# Ranking minibinder variants against quercetin 2,3-dioxygenase

The target is quercetin 2,3-dioxygenase, an enzyme that cleaves the flavonol quercetin. Its site spans strands, loops and a helix, mixing aromatic, aliphatic and proline residues with charged ones. The 74-residue minibinder meets it with two helices.

Target sequence: MMIETPDITRTQTGIDGVSWNILGQVYVPKQVSGDSIAWHATFPVETFVPPHVHPQQDEYIFVLDGQIDLLLDGRKTSASTGDLVRMPRGISHAFFNNSGKPVTALFWAAPAGKLLELYRRIHNMSNPAEVSQVARDYDVVFLPPVSAAA

Starting binder: METKEERRKRRLRRLKMMVEFAEAALKENSPKQLKKYVEEMAEEMENLVDGVEGTKKFKKIMKRFKKIKKRVNQ

Structure prediction before any mutation:
Amino acid sequence: MMIETPDITRTQTGIDGVSWNILGQVYVPKQVSGDSIAWHATFPVETFVPPHVHPQQDEYIFVLDGQIDLLLDGRKTSASTGDLVRMPRGISHAFFNNSGKPVTALFWAAPAGKLLELYRRIHNMSNPAEVSQVARDYDVVFLPPVSAAA
Amino acid sequence: METKEERRKRRLRRLKMMVEFAEAALKENSPKQLKKYVEEMAEEMENLVDGVEGTKKFKKIMKRFKKIKKRVNQ
Repeated sequence: MMIETPDITRTQTGIDGVSWNILGQVYVPKQVSGDSIAWHATFPVETFVPPHVHPQQDEYIFVLDGQIDLLLDGRKTSASTGDLVRMPRGISHAFFNNSGKPVTALFWAAPAGKLLELYRRIHNMSNPAEVSQVARDYDVVFLPPVSAAA
Repeated sequence: METKEERRKRRLRRLKMMVEFAEAALKENSPKQLKKYVEEMAEEMENLVDGVEGTKKFKKIMKRFKKIKKRVNQ
């Protein structure tokens, strides 16, 4: 799946024709190398992604269509079409689609780390406890422990 | 277009998933460490209750969430 030659990944197509079901979200890989991974994400109405952190990757969202509500480091905010969200490594973030319609966005992370392998592993996995446990092996921590100040 | 019944099912599925994530986290972490996340989840769950309140499935899910809230507030 690594892409190291110049080319175009077309709008309706993922790399190798891949599309992942990630807890009801649709992730379609658009870029994969050691330096970065990017995917088109569709968040169905009322999608919830619980608070999680990437200790090893900076993550970004460019909203293509719609409005998504966020918790960024515990702060409630939102992003709409054309907005760019920056989520540096170690920063807890959560996503909620409270807009009443599907939201689409381009996500990417740098470096790519183990995220490709994670998405392959949890594709069609429906048990949140199992997803949370597996994700630790790929440097993603759901509901990370809060220091004594919480 | 999504029907009223499809929306009801989706909201119940989302609510159940939120509770299941919190329950899984409580197996690995102390209740005190999770209090903030449980409070944030409670606020977001309020966006999903319209149209599902009073159903048997909703009552079961919220009973589980009430137990979580008690544990993190001890």

All structures and binding outcomes here are computed, and none has been measured. Each variant is made from and compared with the reference, the best design so far, beginning with the starting binder.

## 1. Y37H

Binder Tyr37, on helix 2, lies against target Pro51, Leu143, Pro144 and Val146 and hydrogen-bonds to the Pro144 backbone. What does Y37H do?

Result: The variant is predicted to bind far better and becomes the reference. His37 keeps the same contacts, while binder Phe21, Asn29 and Gln33 gain contacts with target Val131, Pro145 and Val146, respectively. The smaller ring may let neighboring residues settle closer.

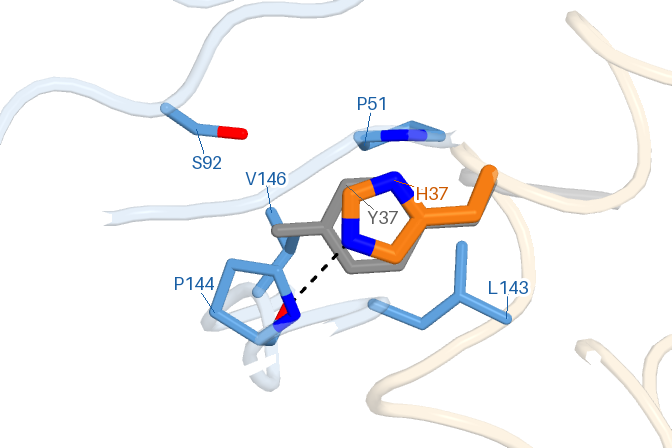
Y37H, with the old side chain gray, the new one orange, and target Pro51, Leu143, Pro144 and Val146 blue. These views use one predicted model apiece and draw its polar contacts as dashes; the discussion ignores those that don't recur across predictions.

## 2. A24T

On helix 1, binder Ala24 touches target Ala129. Does A24T change anything?

Result: The mutation is predicted to be harmless but brings no gain, so the reference stands. Thr24 touches the same alanine and finds no new partner.

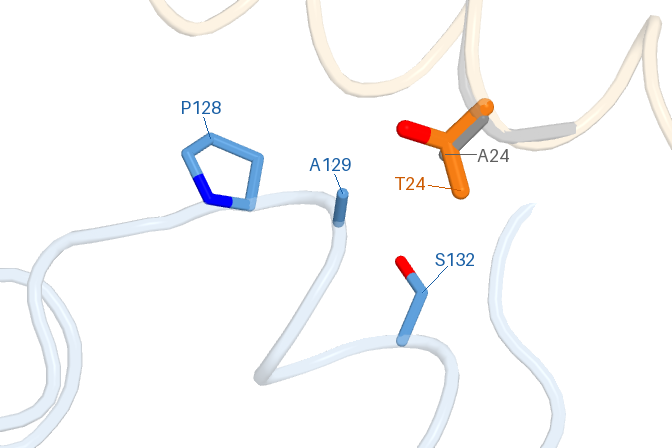
A24T beside target Pro128, Ala129 and Ser132.

## 3. M18Y/Q33E

Binder Met18, on helix 1, rests on target Phe48. Binder Gln33, on helix 2, touches target Pro145 and shares a backbone hydrogen bond with Val146. How does M18Y/Q33E fare?

Result: The pair is predicted to be helpful, and both mutations carry forward. Tyr18 spans target Phe48 and Phe96, Glu33 keeps the glutamine's contacts, and binder Phe21 trades target Val131 for Phe48. Extra aromatic packing is a plausible cause, though neither mutation can be credited alone.

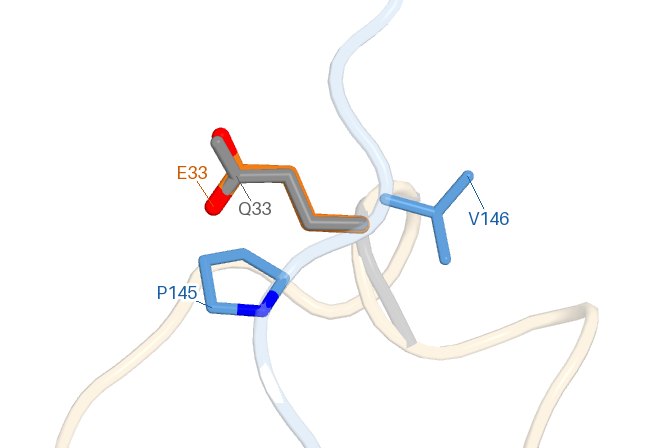
Q33E beside target Pro145 and Val146.

## 4. E44M

Binder Glu44, on helix 2, leans on target Phe96 and hydrogen-bonds to Asn98. What follows from E44M?

Result: This variant is predicted to bind worse and is set aside. Met44 still meets Phe96 but loses the hydrogen bond, suggesting that packing alone cannot replace the carboxylate.

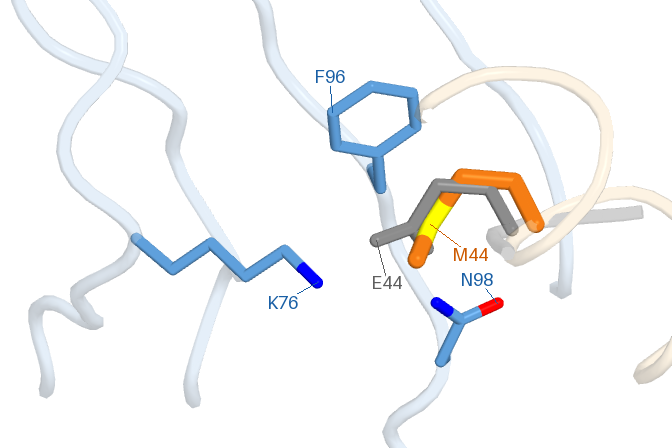
E44M with target Lys76, Phe96 and Asn98.

## 5. E40F

Binder Glu40, on helix 2, contacts target Leu71. What happens when E40F puts a ring there?

Result: The mutation is predicted to be harmful, so Glu40 stays. Phe40 reaches target Lys76 and Phe96 as well as Leu71, so the contacts do not explain the decline. Removing a negative charge near Lys76 may contribute.

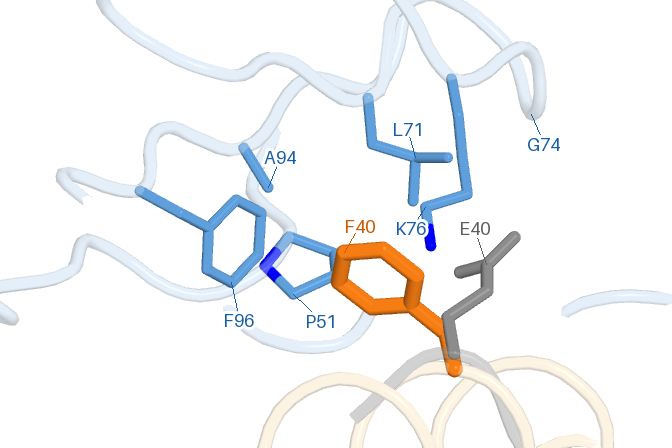
E40F among target Pro51, Leu71, Lys76 and Phe96.

## 6. R10H

Binder Arg10, on helix 1, touches target Val45 and forms a salt bridge with Glu46. How does R10H compare?

Result: Predicted binding is far worse, and Arg10 is retained. His10 touches both residues without the salt bridge. Binder Arg14 switches to bridging with Glu46, and Tyr18 loses target Phe96. A short, mostly neutral histidine probably cannot supply arginine's reach and charge.

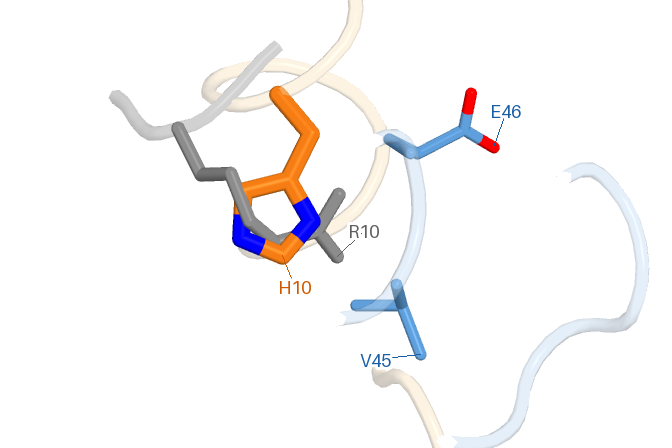
R10H beside target Val45 and Glu46.

## 7. Y18F/L34M

Binder Tyr18 lies against target Phe48 and Phe96, while Leu34, on binder helix 2, touches target Leu143. What is the effect of Y18F/L34M?

Result: The variant is predicted to bind about equally well, leaving the reference unchanged. Phe18 keeps both aromatic partners, and Met34 adds target Pro145. The tyrosine hydroxyl appears dispensable in this combination.

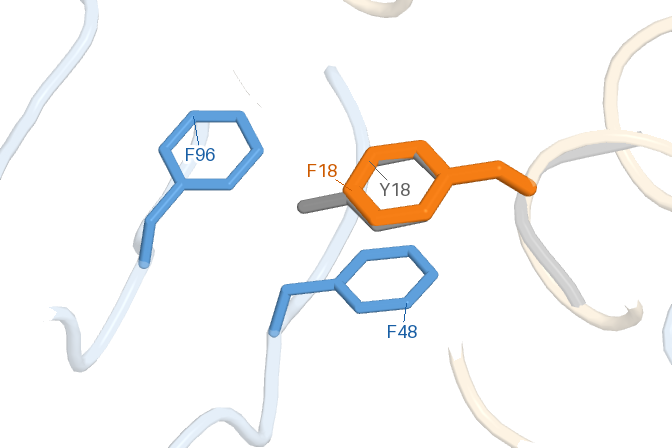
Y18F with target Phe48 and Phe96.

## 8. R14I/E40F

Binder Arg14, on helix 1, hydrogen-bonds to the target's Glu46 backbone and touches Thr47 and Phe48. Binder Glu40 meets target Leu71. What does R14I/E40F do?

Result: Together the mutations are predicted to be harmful, and neither is kept. Ile14 contacts Glu46 and Phe48 without the hydrogen bond, Phe40 spreads over the patch around Leu71, and binder Tyr18 loses target Phe96. Because E40F alone is already unfavorable, the effect of Ile14 is unclear.

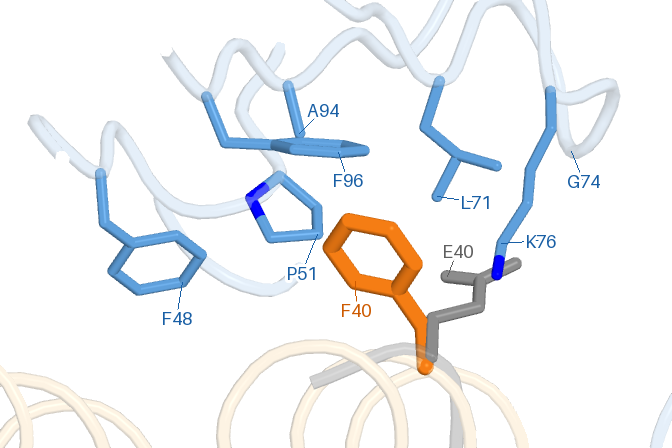
E40F among target Pro51, Leu71, Lys76, Ala94 and Phe96.

## 9. R14Y

Binder Arg14 still lies along the target strand from Glu46 to Phe48. How does R14Y fare?

Result: The variant is predicted to bind better and becomes the reference. Tyr14 rests on Glu46 and Thr47 without the backbone hydrogen bond. Binder Arg10 gains a bond to the target's Val45 backbone, while binder Arg11 stops packing against Glu46. The ring may fit the strand better and ease crowding among positive charges.

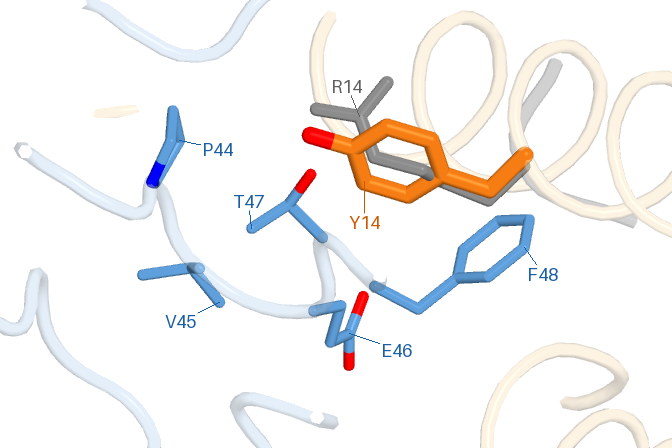
R14Y along target Val45, Glu46, Thr47 and Phe48.

## 10. Y14N

Binder Tyr14 now covers target Glu46 and Thr47. What follows from Y14N?

Result: The mutation is predicted to be harmful, so Tyr14 remains. Asn14 restores the hydrogen bond to the Glu46 backbone but gives up the packing, and binder Arg10 loses its bond to target Val45. The ring's broad surface seems worth more than the recovered bond.

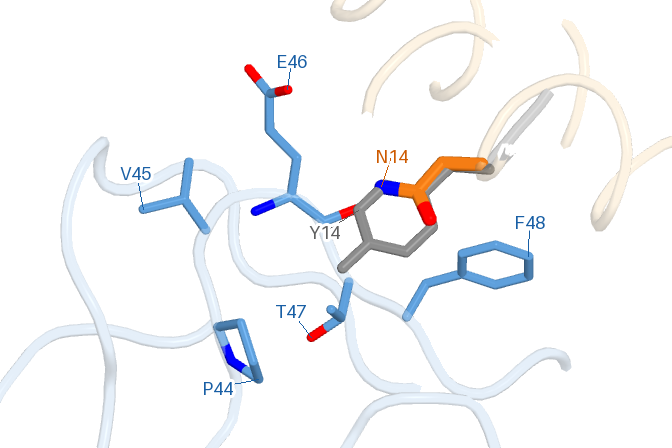
Y14N along target Val45, Glu46, Thr47 and Phe48.

## 11. E44Y

Binder Glu44 touches target Phe96 and hydrogen-bonds to Asn98. How does E44Y compare?

Result: Worse binding is predicted, and the reference holds. Tyr44 keeps Phe96, but neither it nor binder Asn47 now bonds to Asn98. A bulky, uncharged ring probably suits this polar spot poorly.

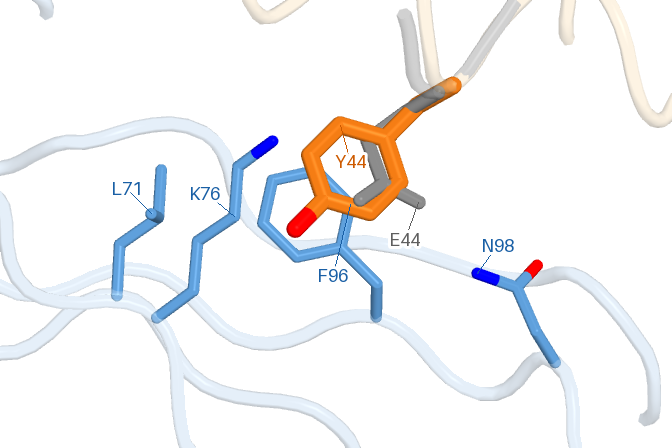
E44Y with target Leu71, Lys76, Phe96 and Asn98.

## 12. A24V/E44H

Binder Ala24 meets target Ala129, and binder Glu44 meets target Phe96 and Asn98. What happens with A24V/E44H?

Result: The variant is predicted to bind worse and is dropped. Val24 adds target Gln133. His44 keeps both contacts, including the hydrogen bond, although binder Asn47 loses its own bond to Asn98. Lost negative charge could explain all three replacements of Glu44, but Val24 may contribute here.

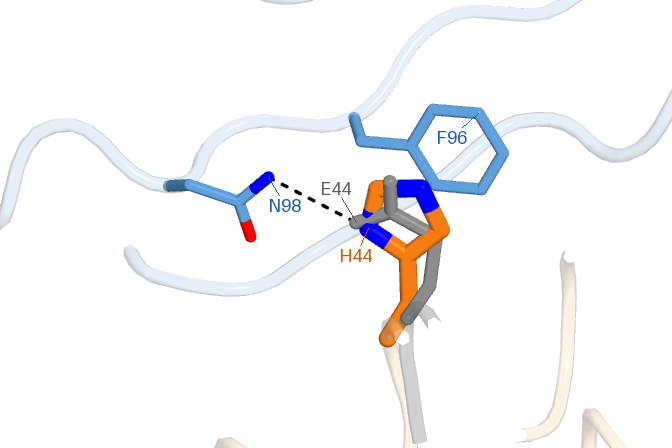
E44H beside target Phe96 and Asn98.

## 13. R10M

Binder Arg10 hydrogen-bonds to the target's Val45 backbone and pairs with Glu46. What does R10M do?

Result: The mutation is predicted to be very harmful and is not kept. Met10 has no consistent partner, and the binder shifts on the target. Length without charge appears insufficient to hold this end in place.

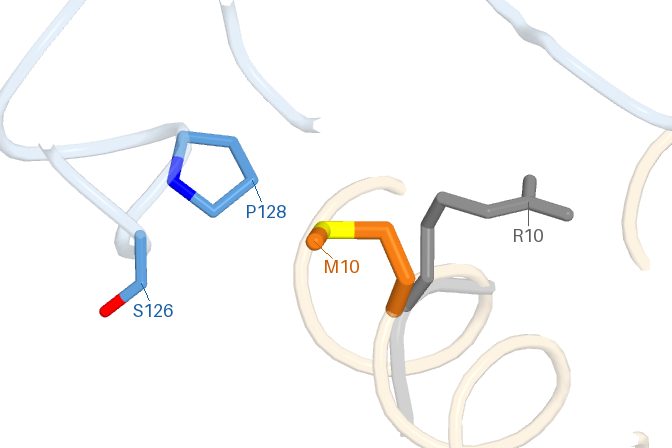
R10M, with the old binder overlaid on the new pose and target Ser126 and Pro128 drawn.

## 14. L34V/E40A

Binder Leu34 touches target Leu143, and binder Glu40 touches target Leu71. What comes of shortening both through L34V/E40A?

Result: The pair is predicted to be harmless, with no advantage over the reference, which stays. Both new residues only graze their partners, suggesting that these two contacts contribute little.

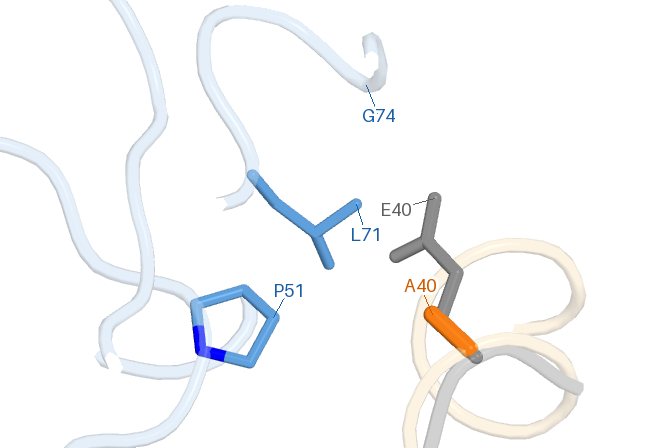
E40A near target Pro51, Leu71 and Gly74.

## 15. E20L/A24Q

On helix 1, binder Glu20 and Ala24 rest on Pro128 and Ala129, respectively, in a target helix. How does E20L/A24Q fare?

Result: This variant is predicted to bind far worse and is discarded. It cannot be placed reliably on the target, so its contacts are unknown. Glutamine may crowd the helix, or losing Glu20 may matter, but the two effects cannot be separated.

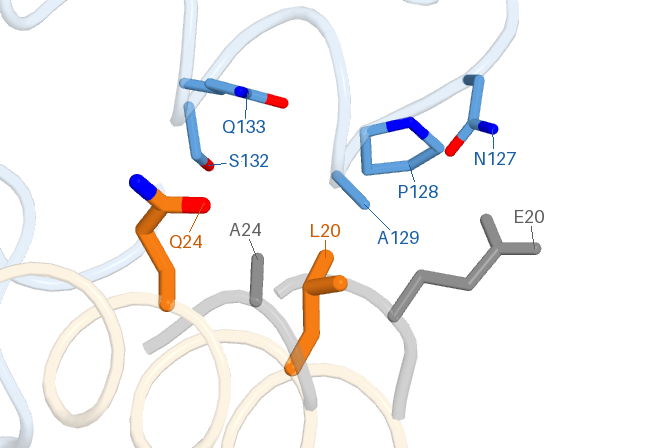
E20L/A24Q near target Pro128, Ala129, Ser132 and Gln133.

## 16. M17Y

Binder Met17, on helix 1, sits among target Leu23, Phe48 and Pro128. What is the effect of M17Y?

Result: Far worse binding is predicted, so Met17 stays. Tyr17 has the same partners, leaving the drop unexplained by contacts. Perhaps a rigid ring with a polar tip fits this nonpolar hollow less well than flexible methionine.

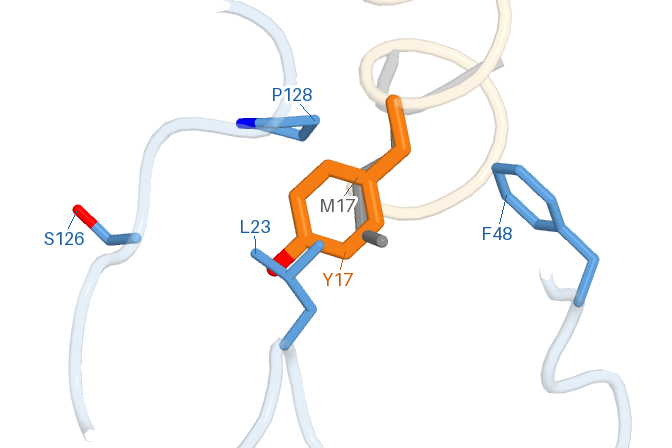
M17Y among target Leu23, Phe48, Ser126 and Pro128.

## 17. R10F

Binder Arg10 engages the target's Val45 backbone and Glu46 side chain. What happens with R10F?

Result: The mutation is predicted to be very harmful, and the reference is unchanged. The binder's placement is too uncertain to assign contacts. As with histidine and methionine, the missing salt bridge is the likely cause.

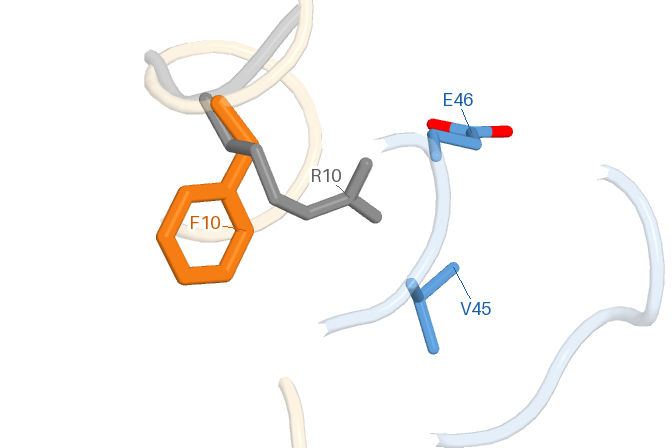
R10F overlaid on the earlier design's pose, beside target Val45 and Glu46.

## 18. Y18F

Binder Tyr18 contacts target Phe48 and Phe96. What does Y18F do alone?

Result: Predicted binding is about the same, and Tyr18 stays. Phe18 keeps both partners, suggesting that the ring suffices. Binder Tyr14 gains target Phe48, while binder Arg10 loses its hydrogen bond to target Val45.

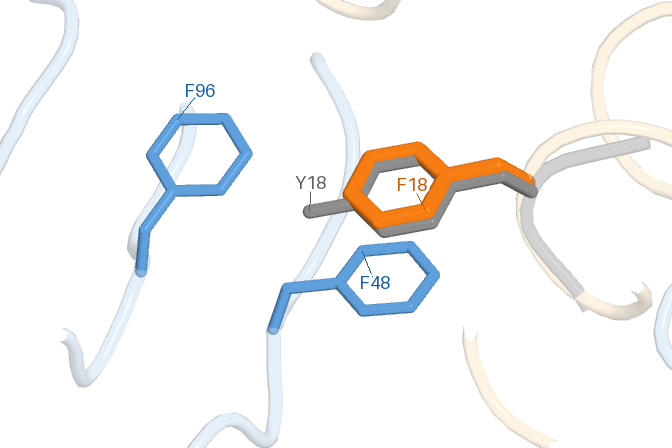
Y18F beside target Phe48 and Phe96.

## What the target wants from a binder

The best design is variant 9, which carries R14Y/M18Y/Q33E/Y37H and is predicted to bind far better than the start.

Final binder: METKEERRKRRLRYLKMYVEFAEAALKENSPKELKKHVEEMAEEMENLVDGVEGTKKFKKIMKRFKKIKKRVNQ

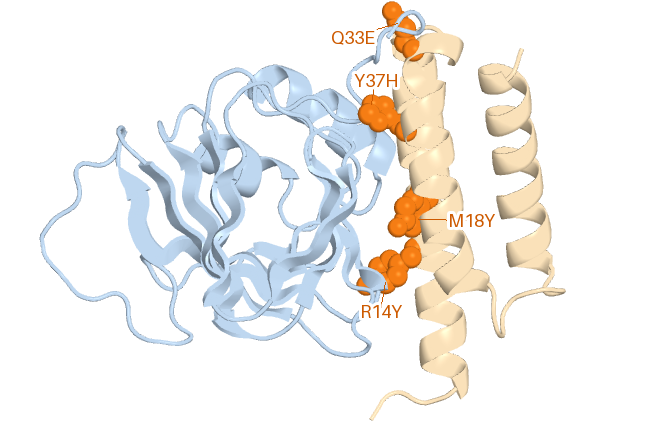
The whole final complex, with the target pale blue, the binder pale orange and side chains that differ from the start as orange spheres.

On binder helix 1, the predictions favor arginine at position 10 to pair with target Glu46, tyrosine at 14 along the same strand, and methionine at 17 among target Leu23, Phe48 and Pro128. At binder position 18, tyrosine and phenylalanine serve equally against target Phe48 and Phe96. Binder Phe21 makes broad nonpolar contacts, although no variant tests it.

On helix 2, they favor histidine over tyrosine at position 37, against the target loop around Pro144, and glutamate at 44, beside target Asn98. Binder positions 34 and 40 tolerate smaller side chains, and position 24 on helix 1 accepts threonine.

The predictions argue against replacing binder Arg10 or Glu44 with uncharged residues, and against Y14N, M17Y, E40F and the pair E20L/A24Q. Touching more of the target does not by itself improve predicted binding, since charge and shape also appear to matter at each position.